# Tuning a nanobody against a bacterial PilZ domain protein

Our target is a bacterial PilZ domain-containing protein, or possibly one domain of it. The site we are looking at is a surface of β-strands with a few neighbouring loops.

Here is the target: MVLGIKSRGQPRAKVKWPVHIQTTRGSIYGVTTNVSTSGAYISCQEPSEVEGKLRVTIEVPHRRSLNIVARVVWHTVTTPNESTSGFGIGVKFAHISAKDRQLLKSLLAKHLERN

And here is our starting nanobody: QVQLQESGGGSVQAGGSLRLSCVASGSTGKLYATDWYRQAPGKQRELVAGIFGRDHTNYGDFVKGRFTISRDNAKNTVYLQMDSLKPEDTAVYYCAALFMDEELNFPVYWGHGTQVTVSS

Modelled complex:
């Protein structure tokens, strides 16, 4: 196809959804700041020395949780010793079910149309 | 102000069971998660179990299916059922509650701890 070919960035929605990350050292709790079908940026309040694959649970309001295996790809850090917010974690989804990805795709499409 | 009260600790023989409870009162936001941590003498505090969101759970690796976390939202109570206890489980057990406020911060509140002692 096709008519109206569009270049592909993966669109990202600026949504704040609660997140749990399971690490070898315990639990990290935070909130998304943006999400795409293949990744998310997560704001959390503790420094994190996470690498590799992590189990990430994202709570989509009024729907259900997404259970994702994600890989940390980088940290963007607001310096916490500057009396400001916490830390950022960028993740790429390594394993997400087709059902969860489809839900995410549909929610992101609705979100971006309204904005 | 939020207050957490642990109970259910005590002494038991190896192979025995205990059920810990953590009751939260004085909420100032939506309770998002409750975690159980433990700390044995000379060791760092470590995650035992957590329950969050829509009853998602996670466990420390050492648990190996022996413990089960659950909650009763009507009573604002989280339980830790501990079966097949070993002397290595001897520690003070703390509950920690994470509330989600409208600014999506997660302030954490800690209980005072309850002692669990497992004798061989």
């Amino acid at each position: 196809m096709v008519l109206g070919i569009k270049s592909r960035g993966q669109p990202r929605a600026k949504v704040k959804w609660p997140v749990h990350i399971q690490t070898t050292r315990g639990s990290i709790y935070g909130v998304t700041t943006n999400v795409s079908t293949s990744g998310a940026y997560i704001s959390c309040q503790e420094p994190s020395e996470v690498e590799g694959k992590l189990r990430v649970t994202i709570e989509v309001p009024h729907r259900r949780s997404l259970n994702i295996v994600a890989r940390v790809v980088w940290h963007t850090v607001t310096t916490p010793n500057e009396s400001t917010s916490g830390f950022g974690i960028g993740v790429k989804f390594a394993h997400i079910s087709a059902k969860d990805r489809q839900l995410l795709k549909s929610l992101l499409a609705k979100h971006l149309e309204r904005n | 102000q939020v207050q957490l009260q642990e109970s259910g600790g005590g002494s038991v023989q190896a192979g025995g069971s205990l059920r810990l409870s953590c009751v939260a009162s004085g909420s100032t936001g939506k309770l998002y998660a409750t975690d159980w941590y433990r700390q044995a003498p000379g060791k760092q505090r470590e995650l035992v179990a957590g329950i969050f969101g829509r009853d998602h759970t996670n466990y420390g690796d050492f648990v190996k299916g022996r413990f089960t976390i659950s909650r009763d939202n009507a009573k604002n109570t989280v339980y830790l059922q501990m079966d097949s206890l070993k002397p290595e489980d001897t520690a003070v057990y703390y509950c920690a509650a994470l509330f989600m406020d409208e600014e999506l911060n997660f302030p954490v509140y800690w209980g005072h701890g309850t002692q669990v002692t497992v004798s061989s």

All structures and outcomes come from computation, and none has been measured in an experiment. Numbering runs sequentially along each chain and follows no antibody scheme.

At the outset, the nanobody's Tyr32, Ala33 and Asp35 in CDR1, Phe52 in CDR2 and Leu98 in CDR3 gather around target Tyr29. CDR2 also reaches target Glu59 and Ser65. Each mutant is built on, and compared with, the best design so far, which we call the template.

## D35S

D35S is predicted to diminish binding sharply. Asp35 lies against target Tyr29 and hydrogen-bonds to it, whereas with serine the nanobody cannot be placed reliably. Serine may be too short to make that bond.

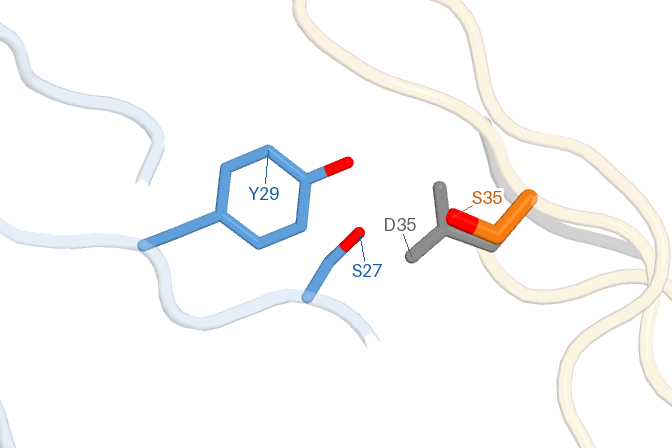
D35S on the earlier pose, with the old side chain gray, the new one orange, and target Ser27 and Tyr29 blue. Dashes in these pictures mark polar contacts in a single prediction; the text counts only contacts that most of the models share.

## R54K + N58E + L98M

The mutant R54K + N58E + L98M ranks far worse and has no dependable pose. In the template, Arg54's backbone hydrogen-bonds to target Glu59, Asn58 bonds to target Ser27, and Leu98 rests on target Tyr29. We cannot tell which mutation does the damage.

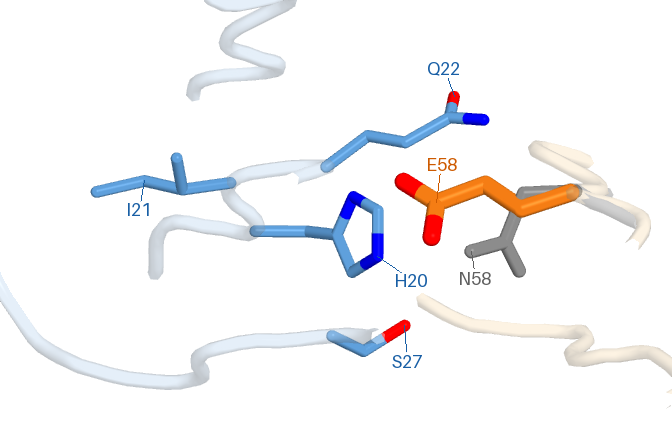
N58E on the earlier pose, near target His20, Gln22 and Ser27.

## F52L + H56G

With F52L + H56G, predicted binding is much weaker. Phe52 covers target His20, Tyr29 and Thr57, while His56 touches target Thr57 and hydrogen-bonds to Ser65. No convincing complex emerges without these rings, probably because CDR2 gives up too much contact surface.

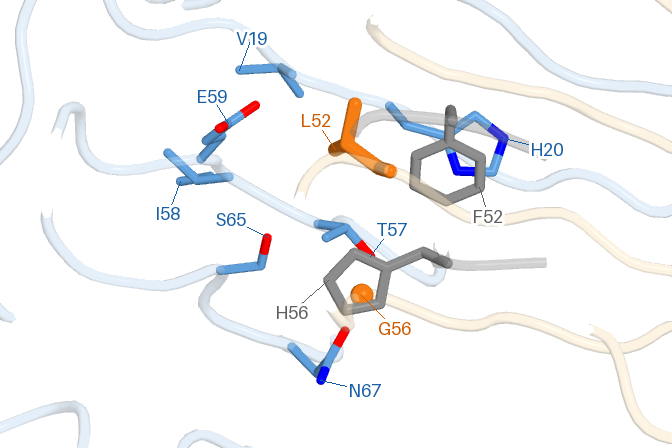
F52L + H56G facing target His20, Thr57 and Ser65.

## E103D + F106Y

E103D + F106Y, both in CDR3, ranks worse. Neither acid at 103 holds a lasting contact, and either ring at 106 sits on target Gly30. The nanobody's His56 does leave target Thr57, but the contacts offer little explanation.

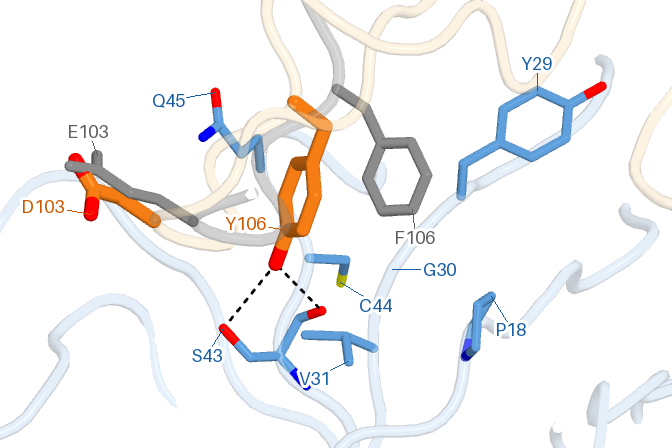
E103D + F106Y with target Tyr29, Gly30 and Gln45.

## Y32M + G53A + H56N

Y32M + G53A + H56N is predicted to boost binding and becomes our template. Where Tyr32 touches target Pro18, Tyr29 and Glu59, methionine keeps only Pro18. Gly53 just grazes target Glu59, but alanine's methyl group meets both Glu59 and Pro18. Asn56 retains the hydrogen bond to target Ser65 and adds one to Glu59.

The pose shifts too, bringing the nanobody's Phe52 against target Pro18 and Val19. CDR2 may now sit more snugly, though no single mutation can take the credit.

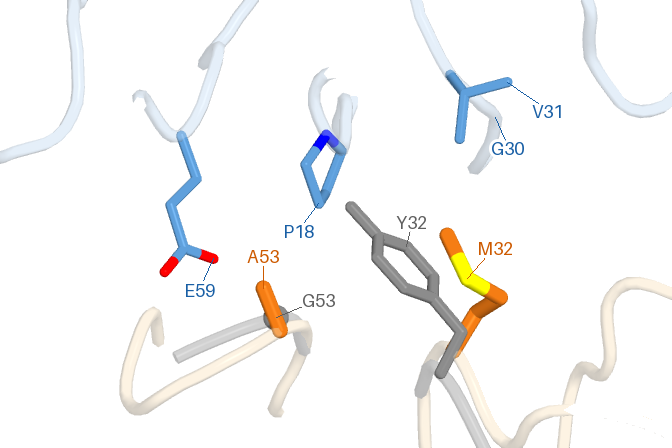
Y32M + G53A near target Pro18 and Glu59, with the old binder laid onto the new pose.

## L104F

Predicted binding is weaker with L104F. The ring presses on target Lys16 and Val31, which leucine only brushes. Elsewhere, however, Ala53 leaves target Pro18, Asn56 loses its bond to target Glu59, and Leu98 leaves target Gln45. Extra bulk in CDR3 seems to cost the wider fit.

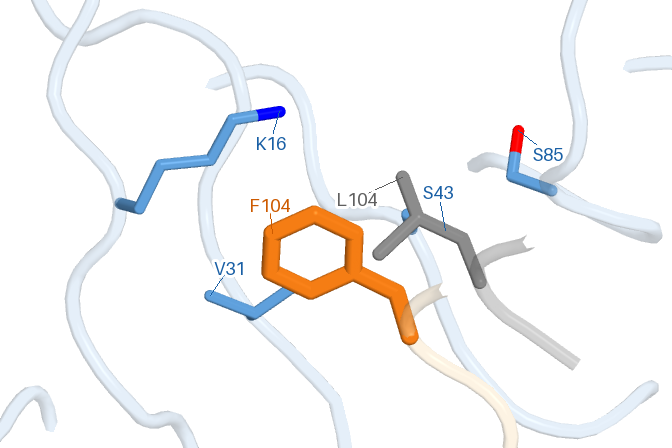
L104F beside target Lys16 and Val31.

## N58Y + N105R

N58Y + N105R ranks better, so we carry both forward. Tyr58 stays against target His20 and hydrogen-bonds to target Tyr29, where asparagine bonds to Ser27. That serine now pairs with the nanobody's Asp35 and, through its backbone, framework Tyr37. Position 105 hardly meets the target before or after, which suggests, without proving, that the tyrosine matters more.

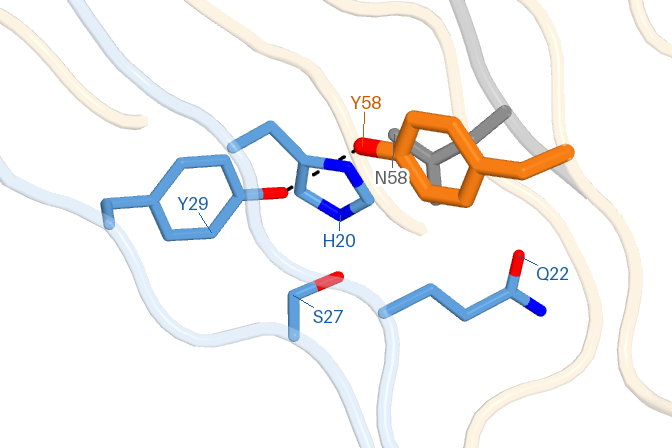
N58Y among target His20, Gln22, Ser27 and Tyr29.

## N56F

N56F is predicted to diminish binding greatly. Phenylalanine still touches target Thr57 and reaches Asn67, but the hydrogen bond to target Ser65 is gone. Histidine and asparagine both supply that bond, so this spot appears to prefer a polar side chain.

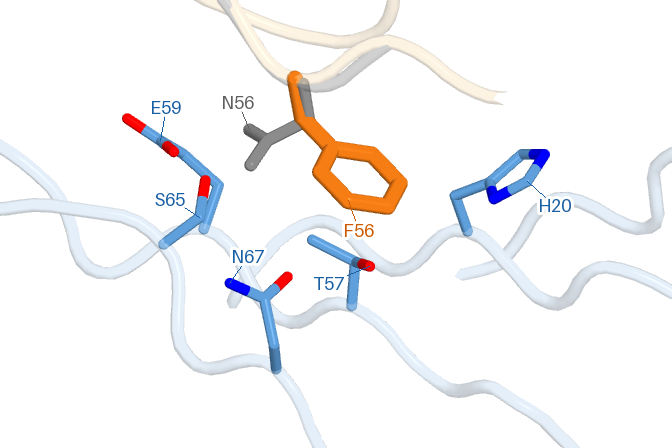
N56F opposite target Thr57, Ser65 and Asn67.

## A33G + Y58N

A33G + Y58N ranks far worse, with no trustworthy pose. We lose the methyl group that Ala33 sets against target Tyr29, and the Tyr58 ring that lies on target His20. Earlier templates dock with Asn58, so the flexible glycine, or the combination, may be responsible.

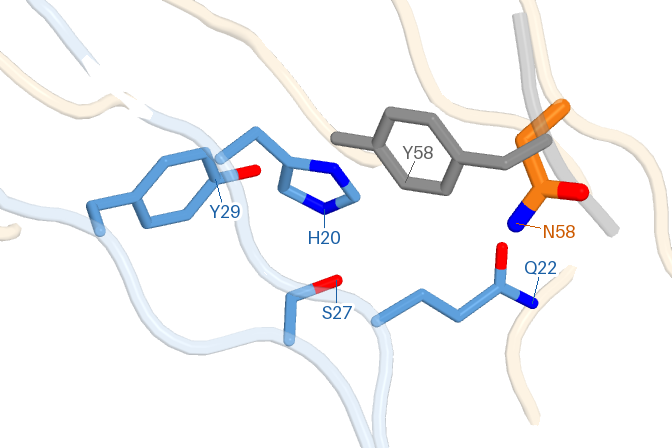
Y58N with target His20, Ser27 and Tyr29.

## D35L + F52G

For D35L + F52G, predicted binding is far weaker and the placement is uncertain. Leucine cannot reproduce Asp35's hydrogen bonds to target Ser27 and Tyr29. Glycine removes a ring that spans the target from Pro18 and Tyr29 to Thr57 and Glu59. Either loss might suffice.

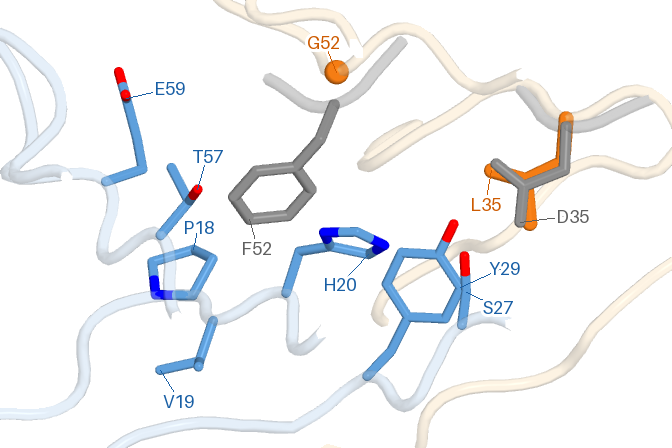
D35L + F52G on the earlier pose, over target His20, Ser27, Tyr29 and Glu59.

## R54H

The single mutation R54H ranks worse. In this template, Arg54 forms a salt bridge with target Glu59 and hydrogen-bonds to the backbone of target Arg63. Histidine merely skims Glu59, presumably because it is shorter and mostly uncharged.

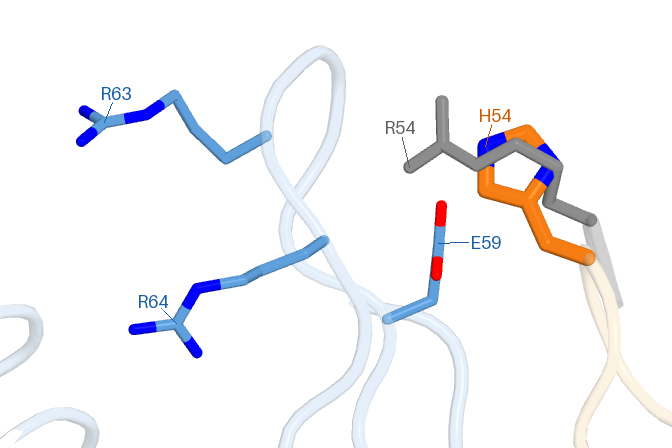
R54H next to target Glu59 and Arg63.

## L98A

Predicted binding is stronger with L98A, which joins the template. Alanine, like leucine, touches target Tyr29. The nanobody's Leu104 settles onto target Val31, while Tyr58 loses its bond to target Tyr29. These small exchanges do not clearly explain the gain.

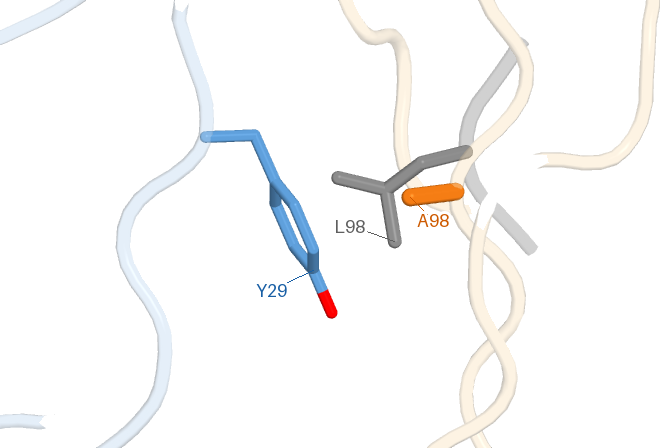
L98A beside target Tyr29.

## A53W + R54S + F106M

A53W + R54S + F106M is predicted to diminish binding severely. Trp53 keeps alanine's contact with target Glu59, but Ser54 gives up the salt bridge and the bond to target Arg63. Met106 holds target Pro18 and Tyr29 while losing Gly30, Val31 and a backbone hydrogen bond to Gln45. The nanobody's Phe52 also sheds contacts, so the harm probably has several sources.

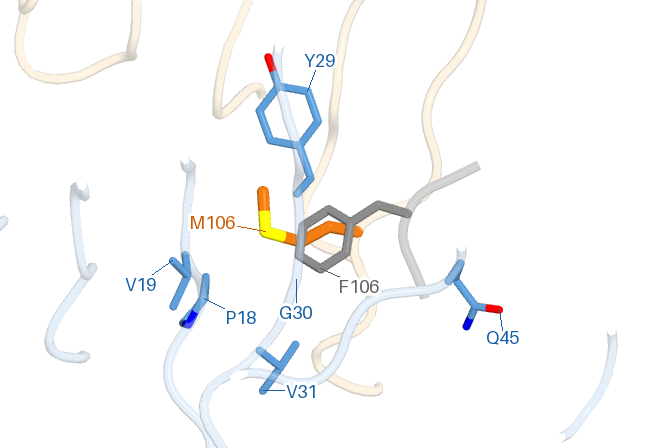
F106M against target Pro18, Tyr29, Gly30, Val31 and Gln45.

## D35V + R105L

D35V + R105L ranks much worse and yields no credible complex. Arg105 only brushes target Gln45 and Thr84. The likelier cause is therefore valine, whose side chain cannot replace Asp35's hydrogen bonds to target Ser27 and Tyr29.

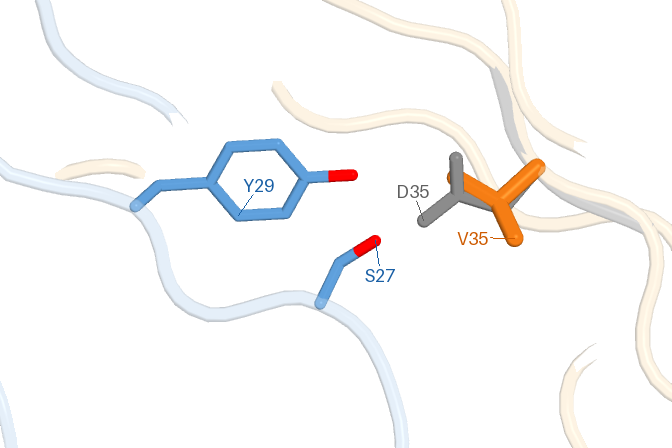
D35V on the earlier pose, facing target Ser27 and Tyr29.

## Y58L

Y58L leaves predicted binding far weaker. Leucine still touches target His20 but lacks tyrosine's hydrogen bond to it. Although new bonds appear elsewhere, Asp35 loses its bond to target Ser27, and Tyr59 its backbone bond to target Gln22. Tyrosine may help organize this polar patch.

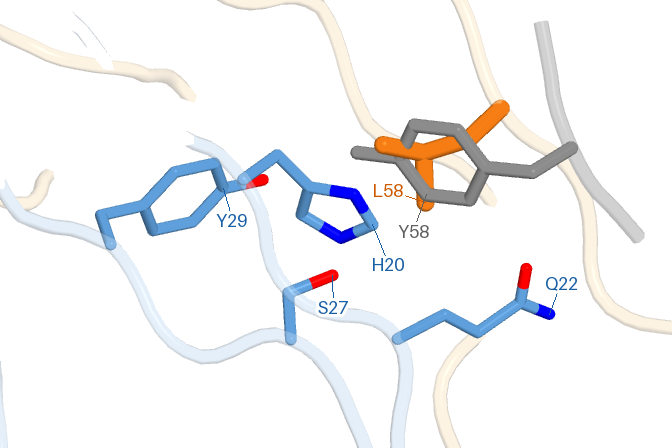
Y58L near target His20, Gln22 and Ser27.

## A98W + P107E

With A98W + P107E, predicted binding is essentially unchanged, and we keep the template. Tryptophan touches target Tyr29 just as alanine does. Pro107 grazes target Gln45, while glutamate finds no steady partner. Since a large ring is tolerated at 98, at least in this pair, smallness alone is unlikely to explain alanine's advantage over leucine.

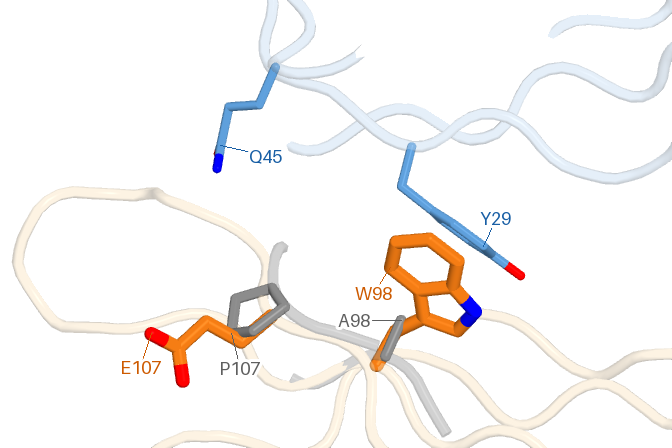
A98W + P107E with target Tyr29 and Gln45.

## D35W + L104F

D35W + L104F ranks far worse, and the nanobody docks differently. Trp35 abandons target Ser27 and Tyr29 for Pro18 and a bond to the backbone of Gly30. Phe104 loses leucine's hold on target Lys16 and Val31. Tryptophan plausibly does not fit where aspartate sits.

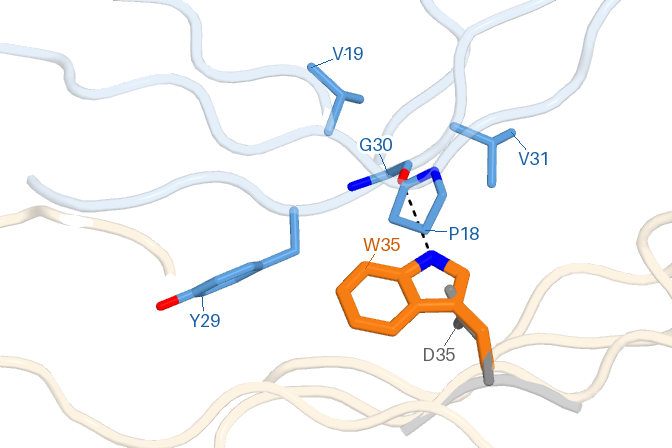
D35W near target Pro18, Tyr29 and Gly30, with the old binder laid onto the new pose.

## Y32M + G53A + H56N + N58Y + L98A + N105R

Our best design carries these six mutations. It ranks far better than the start, and its interface is predicted with confidence.

Here is its sequence: QVQLQESGGGSVQAGGSLRLSCVASGSTGKLMATDWYRQAPGKQRELVAGIFARDNTYYGDFVKGRFTISRDNAKNTVYLQMDSLKPEDTAVYYCAAAFMDEELRFPVYWGHGTQVTVSS

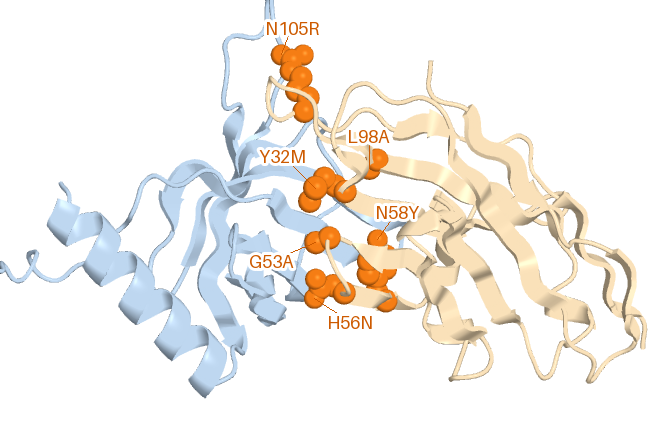
The final complex, with the target pale blue, the binder pale orange and the mutated side chains as orange spheres.

So what does this target want? The predictions favor a binder that surrounds target Tyr29 with close packing and hydrogen bonds. On the nanobody, that means aspartate at 35, alanine beside it at 33, and phenylalanines at 52 and 106 spreading across the strands.

Along CDR2, they favor a long, positive Arg54 for target Glu59, a polar residue at 56 for target Ser65, and Tyr58 for target His20. Met32, Ala53 and Arg105 are supported only in combinations, and position 98 appears to accept very different sizes.

What the predictions tell us to avoid is replacing Asp35, stripping the ring from 52, putting purely hydrophobic side chains at 56 or 58, and enlarging Leu104 to phenylalanine.